# Side-chain requirements for a minibinder against ribosomal protein eS24

The site posed a problem of mixed chemistry: a binder had to cover an exposed hydrophobic loop while accommodating the acidic and basic side chains around it. The target was small ribosomal subunit protein eS24 from Candidatus Hadarchaeia, and the binder had 92 residues. All structures and binding changes described here were predicted computationally, not observed.

Target sequence: MKVEIIKKVENPLLQRTEISFKADHTGGPTPKRSEVREQLAKLLGISEELVVIEKLASTHGQQIARGIARAYKDVEQLKRLEPEYLLTRGMPKAEATKSEGKKEEEIKKGK

Starting design: GDDDYPYFDLTVKTKDRTYVTRIRRKDPYARVMAAINRQLAKMGVKRALFLAETPEDARRILEALRKLNGIPYYIYVGDYKNFTAEDLRLVQ

Structure prediction before any mutation:
């Protein structure tokens, strides 16, 4: 699998980098979010904990997946701005219990 | 769907620079605006023009900004495709 950054734009107001990418997985399975995150972190020269995958989509029958990611300078800013579901999506199952505890509090009868 | 841009670009104009930042319509606007305001304050910015893509996005941004403690800046919030010379005077 080969990851290529298509567009990289600094966002100084939110102290993050906005990234468009593609992943060529010719001869292999559709890439996992964790695999893409690792490759993007290597390309950016930062820890993978500082990278969030917003979107990863492949077209049926194609060997190219495309997506959107964000890179941060520190984990505090990442956790402040990113919705929780993106922090747990594609991760090892270590965070799943915490997300479930949060989700159950809202269901209210009514409409 | 998700591919139809659940995002909008927020343009923030200051006297020194124009910033474009992408915001998801599902983002916690209060936290995002607080982060932007904090960064603008660190940069010594006192006046900024916030230009959203639609009147609805602009309204939500304005509402989030009004909840911040203090008003360290004068803000015009509008649609960048339709702002006028009159709008620019409000920021100058």
């Amino acid at each position: 699998m080969k990851v290529e950054i298509i567009k990289k734009v600094e966002n100084p107001l939110l102290q993050r980098t906005e990234i468009s990418f593609k992943a060529d997985h010719t001869g292999g399975p559709t890439p996992k979010r964790s695999e893409v995150r690792e490759q993007l972190a290597k390309l950016l020269g930062i820890s993978e904990e500082l990278v969030v995958i917003e979107k990863l989509a492949s077209t049926h029958g194609q060997q190219i997946a495309r997506g959107i990611a964000r890179a941060y300078k520190d984990v505090e800013q990442l956790k402040r701005l990113e919705p929780e579901y993106l922090l747990t999506r594609g991760m090892p199952k270590a965070e799943a219990t915490k997300s479930e505890g949060k989700k159950e509090e809202e269901i209210k009868k009514g409409k | 769907g998700d591919d139809d841009y659940p995002y909008f670009d927020l343009t923030v104009k200051t006297k020194d620079r124009t910033y474009v930042t992408r915001i998801r319509r599902k983002d916690p606007y209060a936290r995002v605006m607080a982060a932007i305001n904090r960064q603008l304050a660190k940069m010594g910015v006192k006046r900024a023009l916030f230009l959203a893509e639609t009147p609805e996005d602009a309204r939500r941004i304005l509402e989030a900004l009004r909840k911040l403690n203090g008003i360290p800046y004068y803000i015009y919030v509008g649609d960048y495709k339709n702002f006028t010379a009159e709008d620019l005077r409000l920021v100058q």

Initially, binder Val12, Tyr19, Val32, Ile36, Gln39 and Leu40 gathered around the target's Pro12–Leu13–Leu14 loop. Binder Arg24 formed a salt bridge with target Glu54 but lay near the like charge of target Arg70. Each set of mutations was made in, and compared with, the best binder so far, called the working design. Residues below are the binder's unless assigned to the target.

(1) With Asp2 to Ala and Arg31 to Glu, predicted binding was about the same, and neither mutation was kept. Loop position 2 had no stable target contact in either form. Helix position 31 only grazed target Arg80 and Leu81 before and after, which may explain why a charge reversal was tolerated.

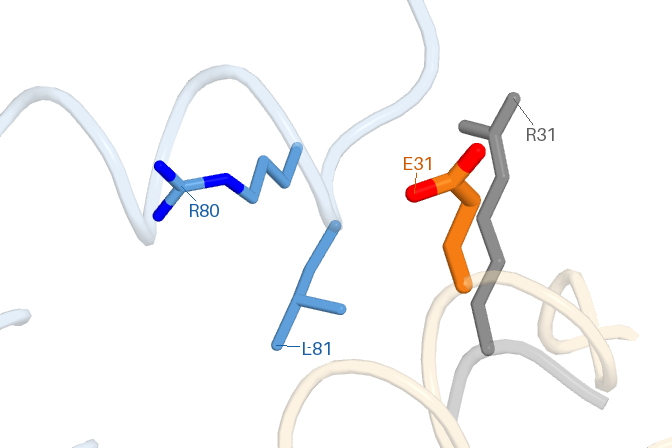
Arg31 to Glu beside target Arg80 and Leu81, with the old side chain gray, the new one orange and target residues blue. Only one of the repeated predictions is pictured each time, with dashes for its possible hydrogen bonds; the text counts only contacts that most of the models share.

(2) The model indicated that Arg24 to Glu with Ile36 to Ala weakened the interface, and the pair was dropped. The binder could no longer be placed reliably. An acid at strand position 24 would probably repel its former partner, target Glu54, while alanine would give up helix packing against target Leu13 and Leu14. Either could have been responsible.

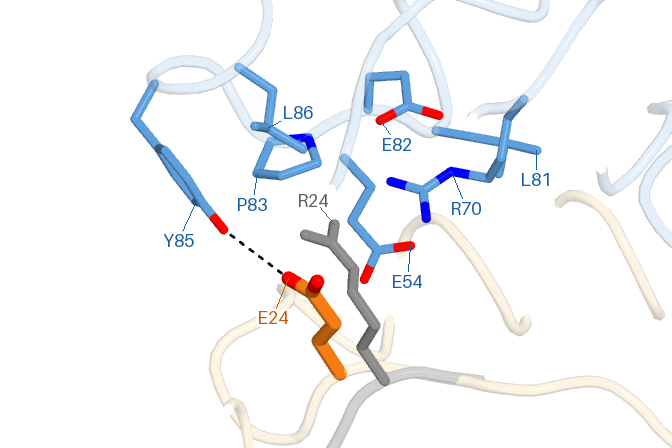
Arg24 to Glu, with target residues including Glu54 and Arg70.

(3) Arg22 to Lys with Asp27 to Glu was of interest because it improved predicted binding, giving a new working design. Arg22 had only skimmed the target, whereas Lys22 packed against target Val9 and Glu18 and made a backbone hydrogen bond to target Asn11. The longer acid at loop position 27 reached target Arg16 to form a salt bridge. The binder also shifted, letting Tyr7 hydrogen-bond to target Glu18 and Arg70, so the benefit may have been partly indirect.

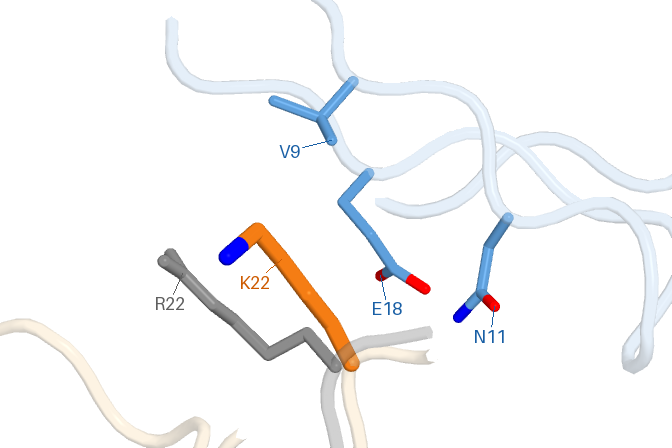
Arg22 to Lys near target Val9, Asn11 and Glu18, with the old binder superposed on the new pose.

(4) For Tyr5 to Glu with Thr21 to Leu, the upshot was weaker predicted binding, and both were discarded. Neither residue at position 5 held a stable contact. On the second strand, Thr21 had rested against target Leu14, while Leu21 met target Asn11 and Leu13. In the altered pose Tyr7 lost target Glu18 and Ile68, a cost that plausibly outweighed the new packing.

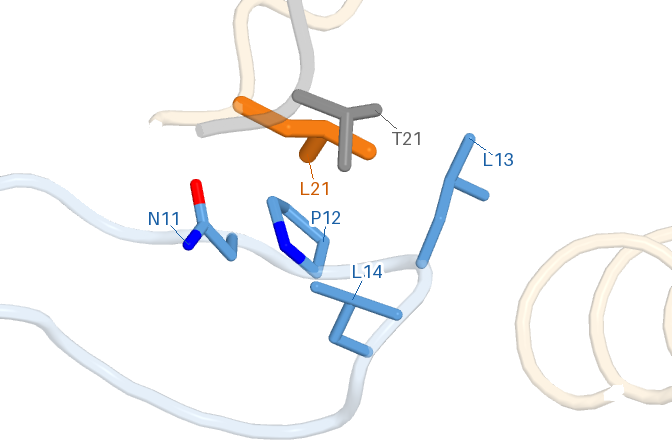
Thr21 to Leu beside target Asn11, Pro12, Leu13 and Leu14.

(5) In predicted binding, Thr11 to Phe with Arg24 to Ser was a step backward from the working design, which was retained. Position 11 made no lasting contact either way. Ser24 replaced the salt bridge to target Glu54 with a hydrogen bond. The binder moved, and Glu27 gained a salt bridge to target Arg70, but Tyr7 lost its hydrogen bonds to target Glu18 and Arg70. Neither mutation could be blamed individually.

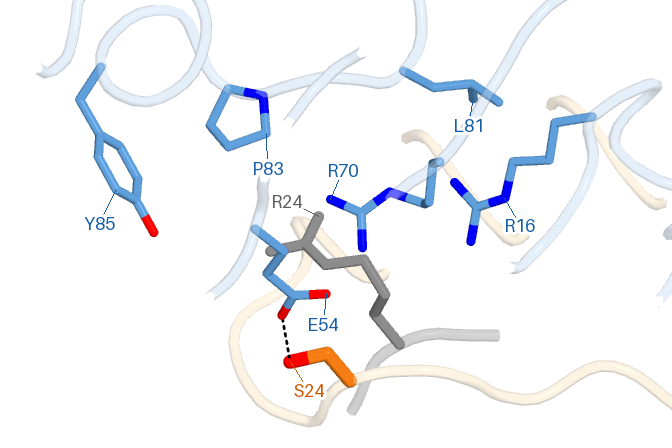
Arg24 to Ser, with target residues including Arg16, Glu54 and Arg70.

(6) The design carrying Asp4 to Trp, Asn69 to Gln and Tyr76 to Trp was predicted to bind better, and all three were carried forward. Asp4 had lacked a stable partner, but the large indole packed against target Lys55, Ala57, Arg66, Gly67 and Ile68. Neighboring Asp3 gained a backbone hydrogen bond to target Lys55. Positions 69 and 76 stayed out of contact, making Trp4 the likeliest contributor, although it was not tested alone.

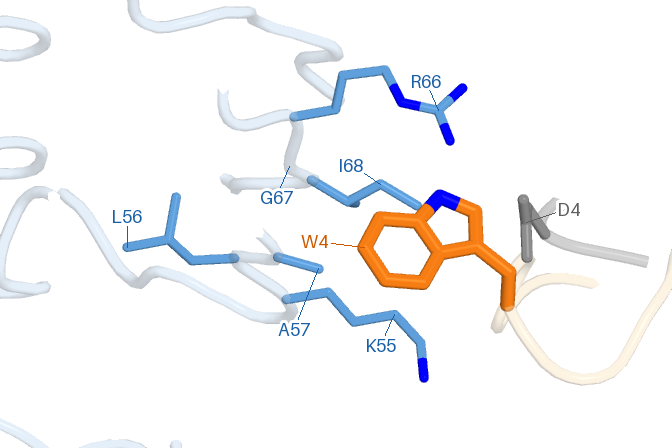
Asp4 to Trp, with target residues including Lys55, Ala57, Arg66 and Ile68.

(7) According to the model, Pro6 to Lys with Tyr7 to Glu greatly weakened the interface, and the pair was rejected. Lys6 lost the proline's packing against target Glu54 and Ile68. On the first strand, Glu7 gave up the tyrosine's packing and hydrogen bonds and brought a negative charge near target Glu18, probably turning attraction into repulsion.

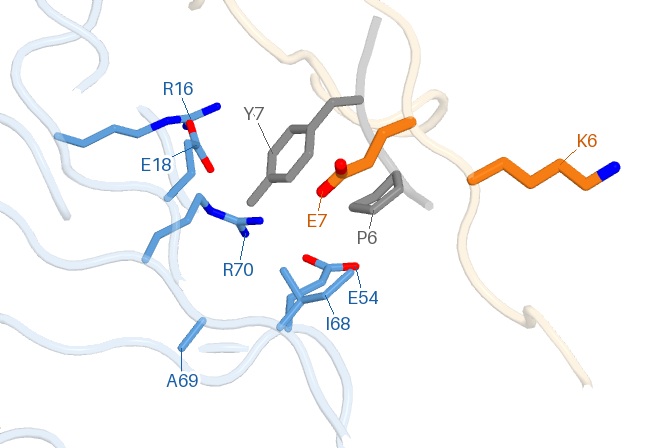
Pro6 to Lys and Tyr7 to Glu, with target residues including Glu18, Glu54, Ile68 and Arg70.

(8) Ile23 to Glu was of interest because it severely impaired predicted binding, and it was not kept. The isoleucine had only brushed target Arg16, with which the glutamate formed a salt bridge. However, the pose changed, and Trp4, Pro6 and Tyr7 each lost contacts. Isoleucine favors strands and may have supported the binder's shape in a way that a new ion pair could not replace.

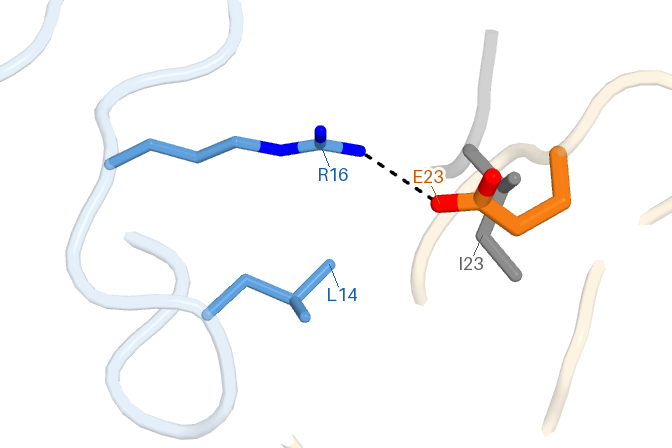
Ile23 to Glu near target Leu14 and Arg16, with the old binder superposed on the new pose.

(9) For Asp3 to His, Glu27 to Asp and Ala35 to Arg, the result was far weaker predicted binding, and none was adopted. No reliable pose emerged, leaving only the earlier contacts as evidence. A shorter acid at position 27 might have missed target Arg16, and arginine might have crowded the space where Ala35 lightly met target Leu13, Leu14 and Gln77. The backbone bond from position 3 to target Lys55 may also have suffered.

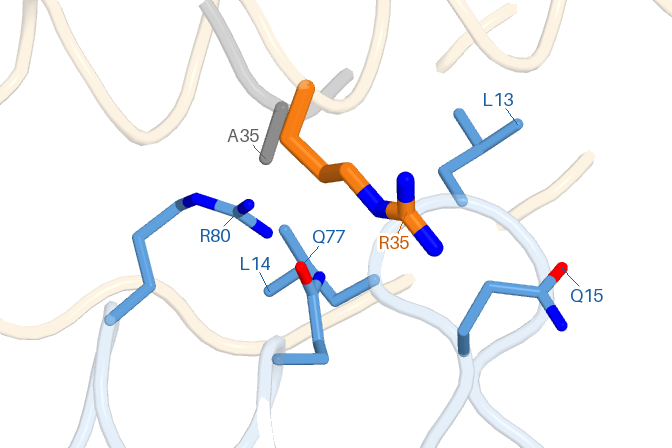
Ala35 to Arg, superposed on the earlier pose, with target residues including Leu13, Leu14 and Gln77.

(10) In computed binding, Tyr19 to Asn with Ile23 to Thr was a large step backward, and the working design stood. This binder also could not be positioned with confidence. Tyr19 had covered target Pro12 and Leu13, a nonpolar surface that a small amide would suit poorly. Replacing Ile23 may again have contributed.

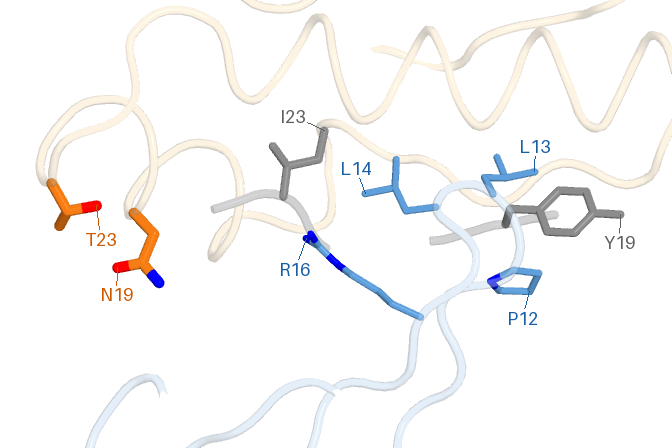
Tyr19 to Asn and Ile23 to Thr, superposed on the earlier pose, with target Pro12, Leu13, Leu14 and Arg16.

(11) With Arg24 to Ser and Gln39 to Thr, the binder was predicted to bind better and became the working design. Ser24 hydrogen-bonded to target Glu54 in place of the salt bridge, removing a positive charge from beside target Arg70. Thr39 kept the helix packed against target Leu13 and added hydrogen bonds to that residue's backbone and to target Gln15. Trp4 gained packing against target Lys7, Val9 and Glu18. Since Ser24 also appeared in design 5, its value appeared to depend on context, or the gain came from Thr39.

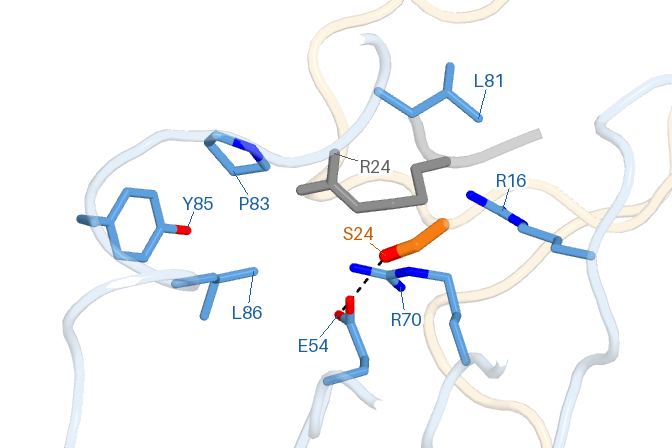
Arg24 to Ser, with target residues including Glu54, Arg70 and Pro83.

(12) The model indicated that Trp4 to Asp with Lys22 to Arg sharply weakened the interface, and these reversions were discarded. Asp4 retained none of the indole's packing across the target's strands. Arg22 made backbone hydrogen bonds to target Asn11 and Arg16 but lost the lysine's contact with target Val9 and Glu18. Reduced packing at both positions was a plausible cause.

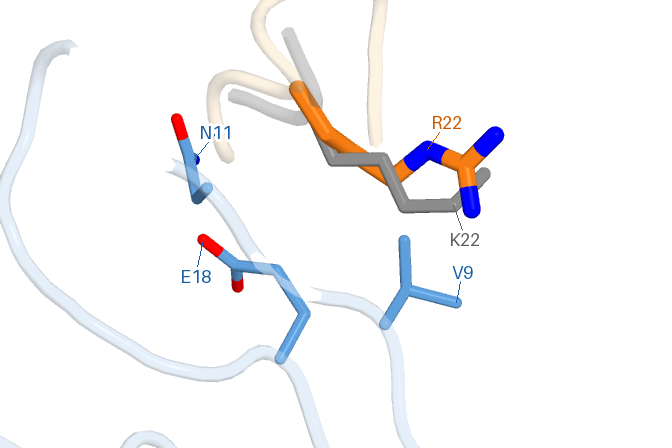
Lys22 to Arg beside target Val9, Asn11 and Glu18.

(13) Tyr7 to Arg merited attention because it greatly impaired modelled binding, so tyrosine stayed. Arginine might have paired with target Glu18, but it kept only the packing against target Ile68. The hydrogen bonds to target Glu18 and Arg70 disappeared, as did some Trp4 contacts. A rigid, neutral phenol seemed better suited to these mixed charges than either charged replacement tried.

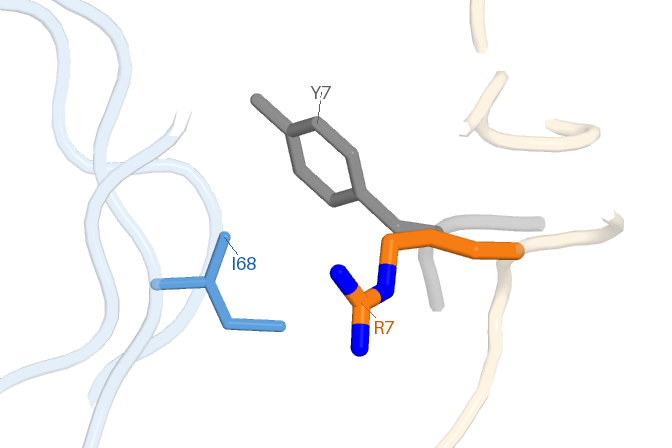
Tyr7 to Arg near target Ile68, with the old binder superposed on the new pose.

(14) For Thr54 to Arg, the upshot was stronger predicted binding, and the mutation joined the working design. This loop position had no stable target contact before or after. The pose shifted, with Arg31 and Ala35 losing packing against target Arg80 and Leu81, respectively. The contacts did not explain the gain.

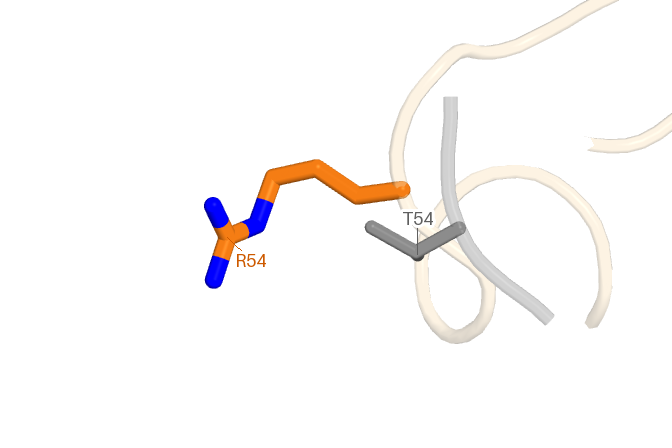
Thr54 to Arg, with the old binder superposed on the new pose and no target residue near enough to draw.

(15) In predicted binding, Trp4 to His with Val91 to Ala was a large step backward, and neither was retained. Position 91 stayed off the interface. The smaller, more polar histidine held none of the tryptophan's contacts, while Tyr5 lost its backbone bond to target Lys55 and Tyr7 lost target Glu18. This suggested that the indole helped anchor the whole segment.

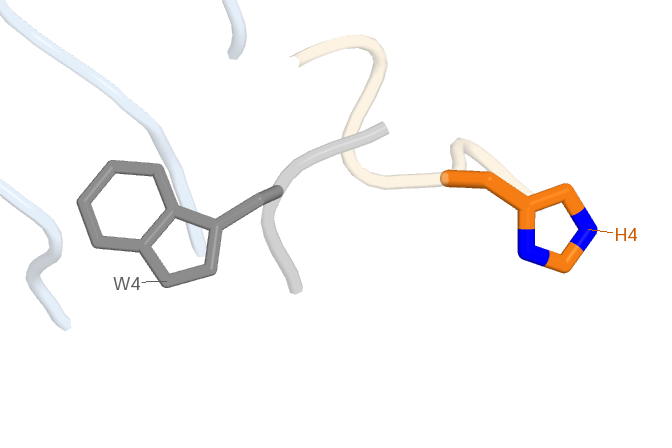
Trp4 to His, with the old binder superposed on the new pose and no target residue near enough to draw.

(16) The design with Lys22 to Glu and Arg38 to Lys was predicted to bind far worse and was set aside. Glu22 formed a salt bridge with target Lys7 but lost target Val9, Asn11 and Glu18, perhaps repelled by the last. Trp4 moved back toward target Lys55, Arg66 and Gly67. Lys38 avoided the arginine's close approach to target Arg80, but any relief was apparently insufficient.

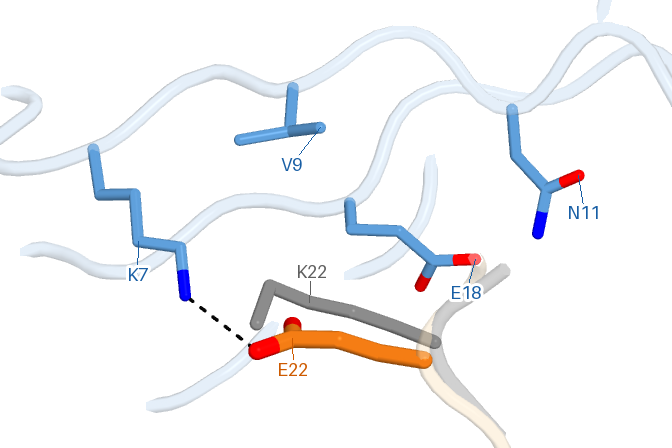
Lys22 to Glu beside target Lys7, Val9, Asn11 and Glu18.

(17) According to the model, Ile36 to Ala with Ile71 to Gln weakened the interface, and the pair was dropped. Ile36 had packed against target Leu13 and Leu14, which alanine scarcely reached. Position 71 made no stable contact in either form. Lost hydrophobic cover was the simplest explanation, consistent with design 2, although Ala36 was never tested alone.

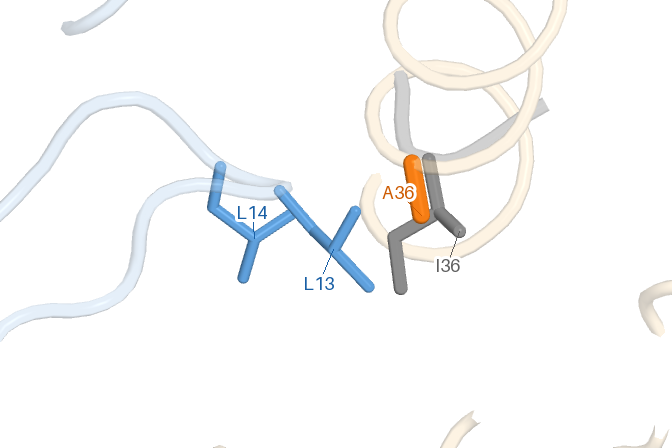
Ile36 to Ala beside target Leu13 and Leu14.

Design 14 was the best overall, carrying Trp4, Lys22, Ser24, Glu27, Thr39, Arg54, Gln69 and Trp76. It was predicted to bind far better than the starting design, with a confidently modelled interface.

Final design: GDDWYPYFDLTVKTKDRTYVTKISRKEPYARVMAAINRTLAKMGVKRALFLAERPEDARRILEALRKLQGIPYYIWVGDYKNFTAEDLRLVQ

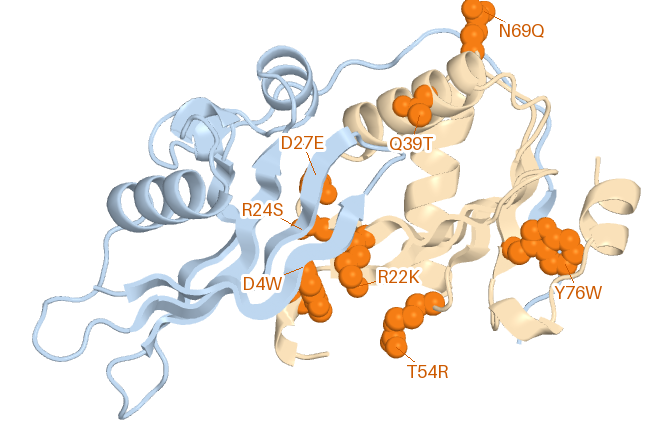
The final complex, with the target pale blue, the binder pale orange and side chains that differ from the start as orange spheres.

On the target's strands, the predictions favored a large aromatic at binder position 4, a tyrosine at 7 bonding to target Glu18 and Arg70, and a lysine at 22 lying against target Val9 and Glu18. Around the target's hydrophobic loop, they favored cover from Val12, Tyr19, Val32 and Ile36, edged by hydrogen bonds from Thr39. At the charged patch, the preferred design paired Glu27 with target Arg16 and Arg70, and a small, neutral Ser24 with target Glu54. Only the preferences for Tyr7, Ile23 and Arg54 rested on single mutations, and the last remained unexplained.

The predictions argued against smaller side chains at positions 4, 19 and 36, either charge at 7, an acid at 22, and polar replacements for Ile23. They also disfavored new salt bridges gained at the expense of the contacts made by Trp4 and Tyr7.